# Side-chain changes in a minibinder against a pinta-like protein

The site on the retinol-binding protein pinta-like, from Chrysomelidae, posed a problem of mixed chemistry. Its helices and loops placed aliphatic and aromatic side chains beside polar groups, so a binder had to cover greasy surface without stranding hydrogen-bonding partners. All complexes were computed models, and the binding outcomes drawn from them were predictions, not measurements.

Target sequence: MSEKYIFELGAEAEEYAKENLNETEETREKALNEIHAWLTEEKTNLNARLEPRYILPFLRQSKFNIEEAKTKIINYYNLRRDNAKWFTDRDPTNPELAEIIKVGVFIPLRKLYKNQVVFLIRTAAHDPKKHSQENVFKVDHMILDIAALFEFEMAHIYGAISIFDMNGVTAYHAKQLTPGIVKRSVTAWGNYHTTSKNYDFINSPTYLNVILNIFKSFMSEKMKRCTRVHTKGIESLHQIVNKEILPEEYGGNDGKLEDLINYWYEKLVNKRDWLLEDEKYRAD

Starting binder sequence: SEDEEIAALSKDEAEALVEWNFQHLEYLIEEKKKQPKGSKRGKIIIKLMIQLVALIEKTLLIQGIYDKYKDKYNELRDQVIELIKKS

Predicted complex (target, then binder):
Amino acid sequence: MSEKYIFELGAEAEEYAKENLNETEETREKALNEIHAWLTEEKTNLNARLEPRYILPFLRQSKFNIEEAKTKIINYYNLRRDNAKWFTDRDPTNPELAEIIKVGVFIPLRKLYKNQVVFLIRTAAHDPKKHSQENVFKVDHMILDIAALFEFEMAHIYGAISIFDMNGVTAYHAKQLTPGIVKRSVTAWGNYHTTSKNYDFINSPTYLNVILNIFKSFMSEKMKRCTRVHTKGIESLHQIVNKEILPEEYGGNDGKLEDLINYWYEKLVNKRDWLLEDEKYRAD
Amino acid sequence: SEDEEIAALSKDEAEALVEWNFQHLEYLIEEKKKQPKGSKRGKIIIKLMIQLVALIEKTLLIQGIYDKYKDKYNELRDQVIELIKKS
């Protein structure tokens, strides 16, 4: 039997979930129990987490179609097996990882836009001669996990917006994006517990447009339609989201960028034990 | 402009960009070989390969590094031409 879940996101979100995701108290309870039984009583070799927090994202992505949810759960735990370096040794106090966190490679905004969580990804923030792309992705997933699983459950109901700020990307940053890494990144975007309804690229040098097209070549047709490359920087950003939710460096009112980075660093440190224990939840 | 952006790169940066583009071009060449004749994905890969060949050539010429990379560039360009002929 799955543990009890209490929907606490408000009446607007509850009506949206009912109308758009087929989520009611009855369908949710039934689906959670069925998935829990499947994960515990069948030999799946997924080593999956059983709590509603970790199952509901996939039910919501599948609009409560059970067989689709099972497929998504399988894909997620296989992704964790296939990219183990992103999901092991996730200690935010490790000096190398702390450095990557503190340069601000991945920053969830603290306020929602149209009930969607907004991720600001600063592609050039790390030093490509010092920081491996594997460790950058490890930090990205550490922050994404804490933000989406513990701070912003709305991301699983309304989705997310991912904004890639390409300003300052050098050829050395680009060189880290081998074909294998590009393919694995796109696979991760499509098979995670939290997915974006929009992928927006701003401030890209023109000579990187080919790499962006290569990313798109690995995407589903649905994902391609949700991916936009903008010709203007901050002006485009202010058309994507309400600028007031952005940090001051991006023309907004949510404090300094450094304050937002430190906010997430503290959240990661507070969840250190969870992050370290989480590595065992990967398919065999 | 793209020409101005490429010209602004240091020599080391331009070489890194070219070598990175070679990696992706090699990957796309192998992916094209796996595609059925006339497939939709094969046509997309051809367009990407043409874009990469053009970008590599422009970078080599603007940065004055053509002689260093000409053998690798010509080898890959010739493979792309052959794949286009067979498509």

Each mutant was made from and compared with the reference, the best design up to that point. Residues numbered up to 87 belong to the binder, and higher numbers to the target.

## Isoleucine in place of Glu13, leucine in place of Gln51

Glu13 lay against the target's Tyr172, and Gln51 hydrogen-bonded to Asn213. Replacing both was computed to be unfavorable. Ile13 still met Tyr172, while Leu51 traded the hydrogen bond for contact with Val210. That trade may explain the loss, although neither change was tested alone.

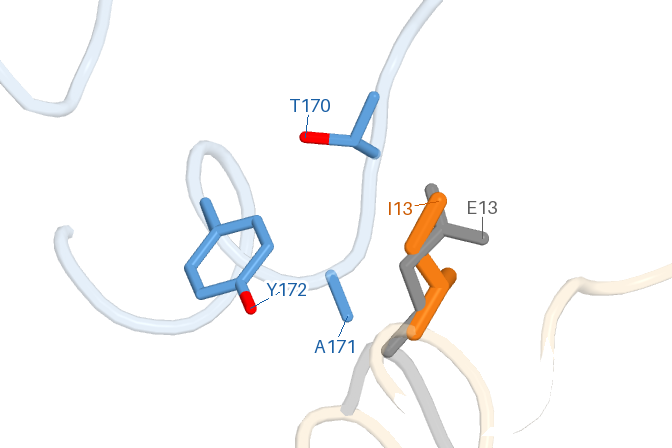
Isoleucine (orange) in place of Glu13 (gray), with target Thr170, Ala171 and Tyr172 (blue). These views use one predicted model apiece and draw its polar contacts as dashes; some don't hold up in repeat predictions, and the text doesn't count them.

## Lysine in place of Glu5

In the first helix, Glu5 hydrogen-bonded to the backbone and side chain of Thr206 and touched Tyr207. Lysine was computed to be unfavorable here. It kept only the Tyr207 contact, probably because an amine cannot accept hydrogen bonds as a carboxylate does.

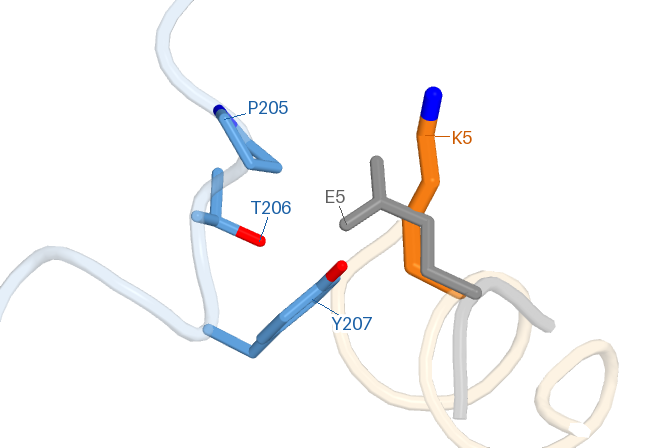
Lysine in place of Glu5, with target Thr206 and Tyr207.

## Leucine in place of Ile6

Ile6 rested on Tyr207, and exchanging it for its isomer was computed to be neutral. Leucine met the same residue, suggesting that the branching point mattered little.

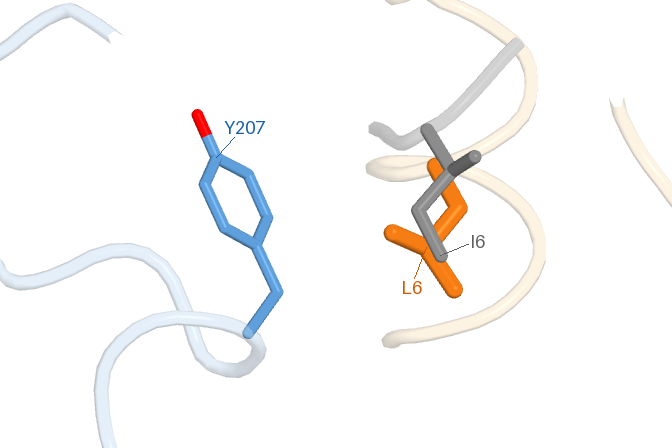
Leucine in place of Ile6, beside target Tyr207.

## Isoleucine in place of Glu2

Near the amino terminus, Glu2 only grazed Thr206 and Tyr207. The computed ranking hardly moved. Ile2 settled against both and Glu5 gained a hydrogen bond to the Tyr207 backbone, but Ile6 left Tyr207, perhaps cancelling those gains.

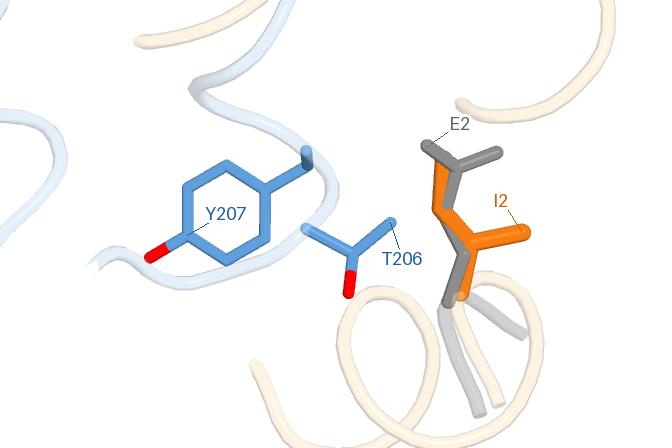
Isoleucine in place of Glu2, with target Thr206 and Tyr207.

## Arginine in place of Glu2

Reversing the charge of the same lightly engaged glutamate was also computed to be neutral. Arg2 lay against Thr206 and Tyr207, so this edge position appeared tolerant of very different side chains. The starting design remained the reference.

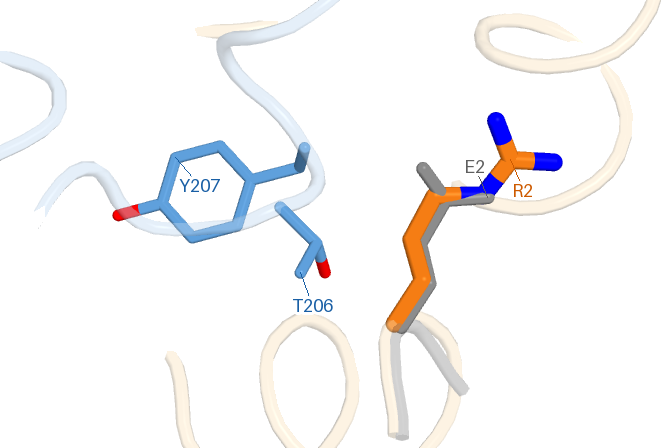
Arginine in place of Glu2, with target Thr206 and Tyr207.

## Threonine in place of Trp20, glycine in place of Lys40

Trp20, in the second helix, hydrogen-bonded to the backbones of Ala174 and Leu177 and contacted Ala174, Lys175, Leu208 and Ile211. Lys40, in the third, had no stable partner on the target. The mutant was computed to be strongly favorable and became the reference.

Thr20 touched only Lys175, Gly40 made no lasting contact, and Glu19 lost its salt bridge to Lys175. These contacts did not explain the gain. Possibly the bulky indole had hindered the seating of the rest of the helix.

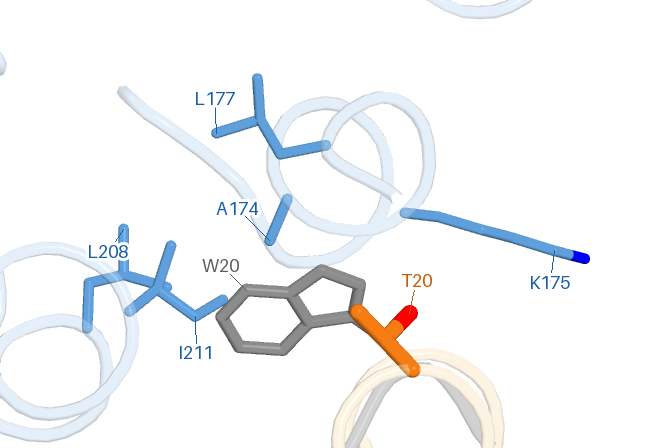
Threonine in place of Trp20, with target Ala174, Lys175, Leu177, Leu208 and Ile211.

## Tyrosine in place of Glu13

Glu13 now sat against Ala171 and Tyr172. This change was computed to be unfavorable, although tyrosine hydrogen-bonded to the Val169 backbone and touched Thr170, Ala171 and Tyr207, and the Glu19 salt bridge returned. Contact with Tyr172 disappeared, so the ring may have fitted this spot less well than glutamate.

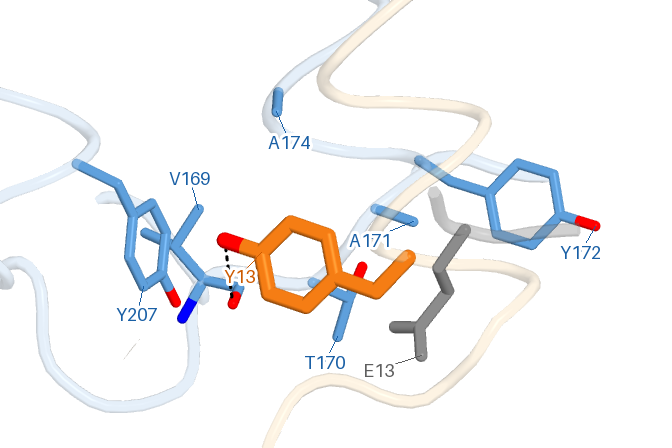
Tyrosine in place of Glu13, with target Val169, Ala171, Tyr172 and Tyr207.

## Glutamine in place of Leu55

Leu55 reached Tyr207 from the third helix. Glutamine was computed to be favorable and was carried forward. It kept that contact while Gln51 lost one with Val210, leaving no clear explanation. An amide may suit a partly exposed position better than a hydrocarbon.

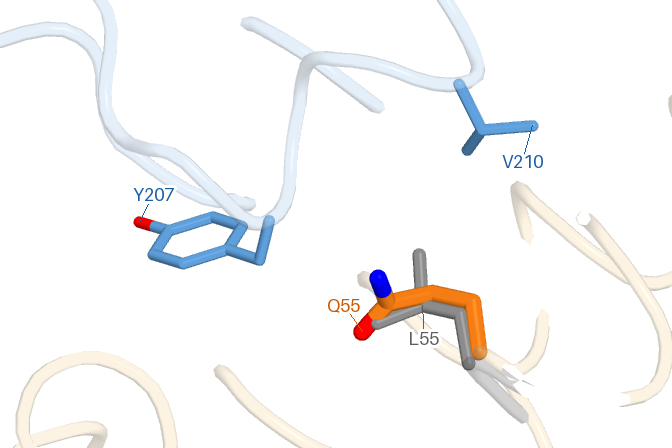
Glutamine in place of Leu55, with target Tyr207 and Val210.

## Lysine in place of Gly40

Gly40 had no persistent contact with the target. Restoring lysine made no appreciable computed difference, and glycine stayed. Lys40 merely brushed Glu221, and Gln51 regained Val210. This indifference implied that the earlier large gain came mainly from Thr20.

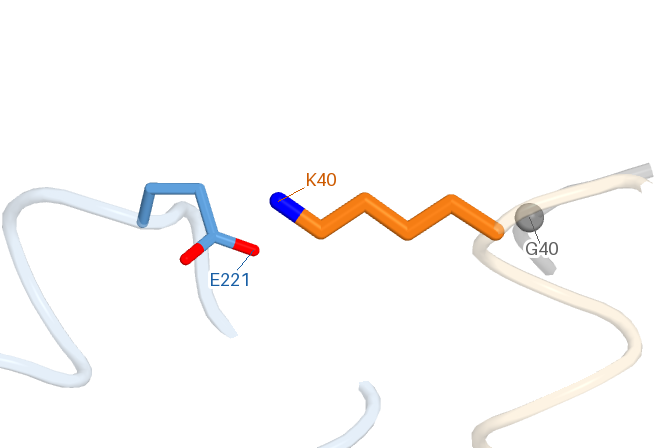
Lysine in place of Gly40, with target Glu221.

## Tyrosine in place of Glu5, asparagine in place of Leu17

Glu5 held Thr206 through hydrogen bonds, and both it and Leu17 touched Tyr207. Together the changes were computed to be strongly unfavorable. Tyr5 retained only Tyr207, and Asn17 scarcely reached Ala171. Glu2 also lost Thr206, while Ile6 and Leu9 lost Tyr207, suggesting that the whole cluster had loosened.

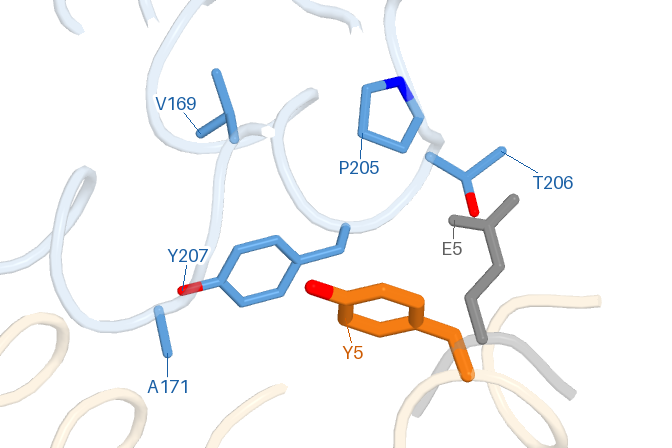
Tyrosine in place of Glu5, with target Pro205, Thr206 and Tyr207.

## Tyrosine in place of Gln55

Gln55 lay against Tyr207. An aromatic ring here was computed to be highly unfavorable. Tyr55 touched Tyr207 and hydrogen-bonded to its backbone, but Glu2, Glu5 and Ile6 all stopped packing against that residue. The ring probably crowded out the first helix.

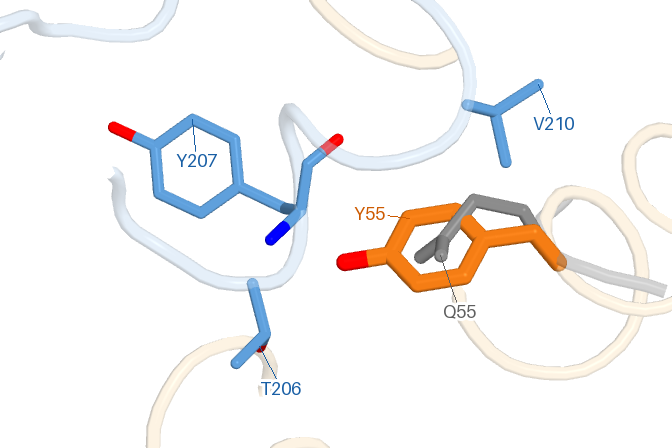
Tyrosine in place of Gln55, with target Thr206, Tyr207 and Val210.

## Asparagine in place of Leu48, methionine in place of Leu52

Along the third helix, Leu48 covered Asn213 and Ile214, and Leu52 covered Val210 and Ile214. The computed effect was unfavorable. Asn48 only skimmed Asn213 and Ser217, while Met52 kept Val210, now joined by Gln55. Neither new residue covered the hydrophobic Ile214, a likely source of the penalty.

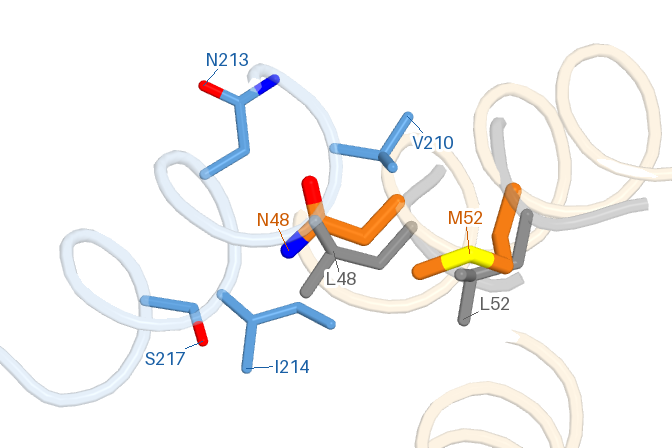
Asparagine and methionine in place of Leu48 and Leu52, with target Val210, Asn213, Ile214 and Ser217.

## Phenylalanine in place of both Leu9 and Leu28

Leu9, in the loop after the first helix, touched Tyr207, whereas Leu28, in the second helix, hardly reached Ile214. Computed to be favorable, this mutant became the reference.

Phe9 kept Tyr207, and Phe28 extended onto Ile214 and Phe218. Glu5 gained contact with Pro205, and Glu5 and Glu13 formed hydrogen bonds to the backbones of Tyr207 and Ala171, respectively. Ile6 and Gln55 ceased packing against Tyr207. Better coverage of the hydrophobic patch was a plausible cause, but neither change was isolated.

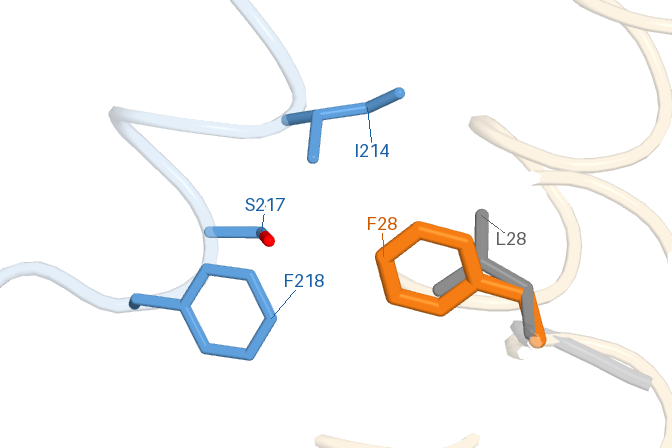
Phenylalanine in place of Leu28, with target Ile214, Ser217 and Phe218.

## Phenylalanine in place of Leu17, glutamine in place of Leu52

Leu17 contacted Tyr207, and Leu52 spanned Val210 and Ile214. The pair of changes was computed to be unfavorable. Phe17 stayed on Tyr207, but Gln52 drew away from both partners. Despite new packing elsewhere, Glu5 and Glu13 each lost a hydrogen bond. A polar amide was probably a poor match for two aliphatic residues, though Phe17 may have contributed.

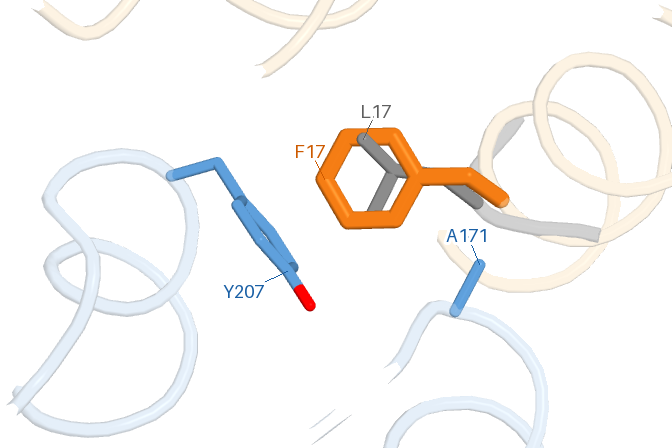
Phenylalanine in place of Leu17, with target Ala171 and Tyr207.

## Aspartate in place of Phe9, tyrosine in place of Phe28

Phe9 rested on Tyr207, and Phe28 on Ile214 and Phe218. Their replacement was computed to be strongly unfavorable. Asp9 made no stable contact, Tyr28 exchanged Phe218 for a hydrogen bond to Ser217, and Glu2 and Glu5 lost some packing. Added polarity at either hydrophobic contact could have been responsible.

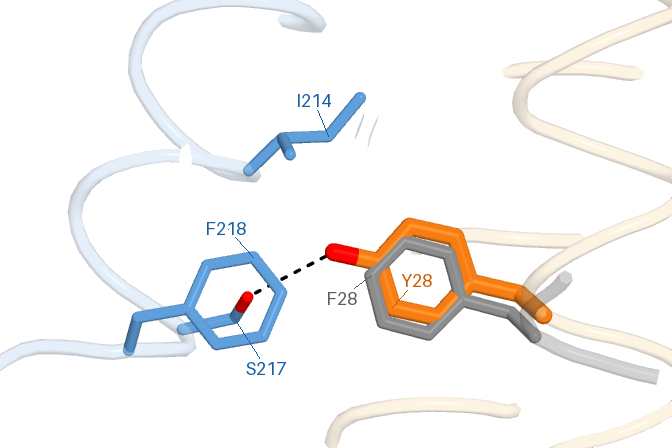
Tyrosine in place of Phe28, with target Ile214, Ser217 and Phe218.

## Tryptophan in place of Phe9, lysine in place of Leu48

Phe9 met Tyr207, while Leu48 lay across Asn213 and Ile214. The computed outcome was very unfavorable. Trp9 retained Tyr207, but Glu2 lost Thr206 and Tyr207, and Glu5 lost Pro205. Lys48 hydrogen-bonded to the Asn213 backbone and gave up leucine's packing. Excess bulk in the loop, charge beside Ile214, or both may have been costly.

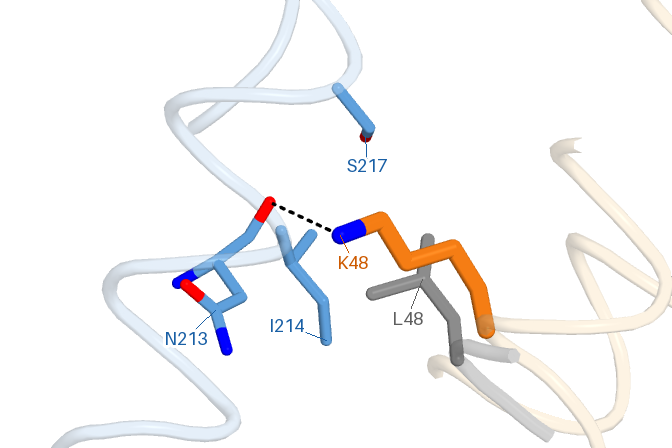
Lysine in place of Leu48, with target Asn213, Ile214 and Ser217.

## Methionine in place of Phe9, glutamate in place of Gln23

Phe9 contacted Tyr207, and Gln23 lay against Thr178 and Pro179. This mutant was computed to be neutral and was not retained. Both new residues kept the same partners, presumably because methionine preserved hydrophobicity and glutamate preserved shape.

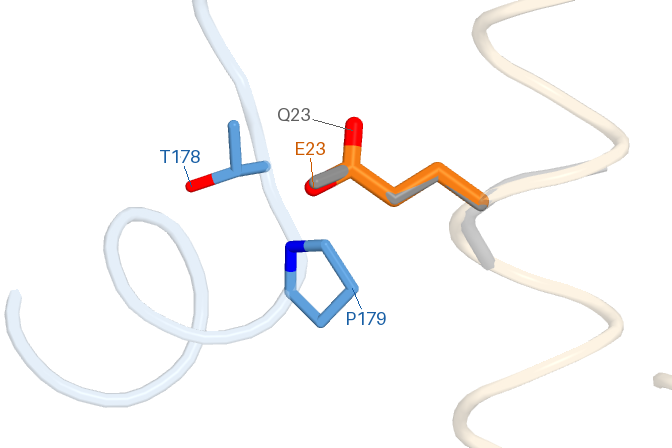
Glutamate in place of Gln23, with target Thr178 and Pro179.

## The best design and the target's preferences

The best design differed from the start at Phe9, Thr20, Phe28, Gly40 and Gln55. It was computed to be far more favorable, and its interface was predicted with confidence.

Final sequence: SEDEEIAAFSKDEAEALVETNFQHLEYFIEEKKKQPKGSGRGKIIIKLMIQLVAQIEKTLLIQGIYDKYKDKYNELRDQVIELIKKS

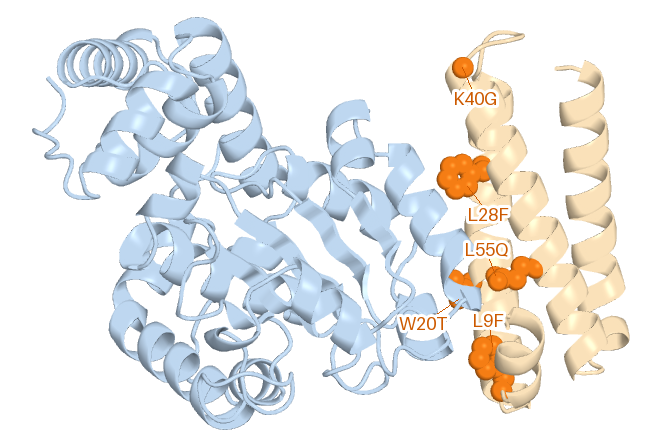
The final complex, with the target pale blue, the binder pale orange and the changed side chains as orange spheres.

The predictions favored a binder that engaged two main patches. Around the target's Thr206 and Tyr207, they preferred a hydrogen-bonding glutamate at binder position 5, hydrophobic residues such as phenylalanine or methionine at 9 and leucine at 17, and glutamine at 55. Over Val210, Ile214 and Phe218, they preferred nonpolar cover from Phe28, Leu48 and Leu52, with Gln51 bonding to the neighboring Asn213. Near Ala171 to Lys175, glutamate at 13 and a small residue at 20 fared best. Several of these preferences rested on paired changes, while positions 2, 6, 23 and 40 tolerated the alternatives tried.

The models argued against polar or charged groups at the hydrophobic contacts, loss of the Glu5 carboxylate, and large rings at 13, 20 or 55, even when those rings made additional hydrogen bonds.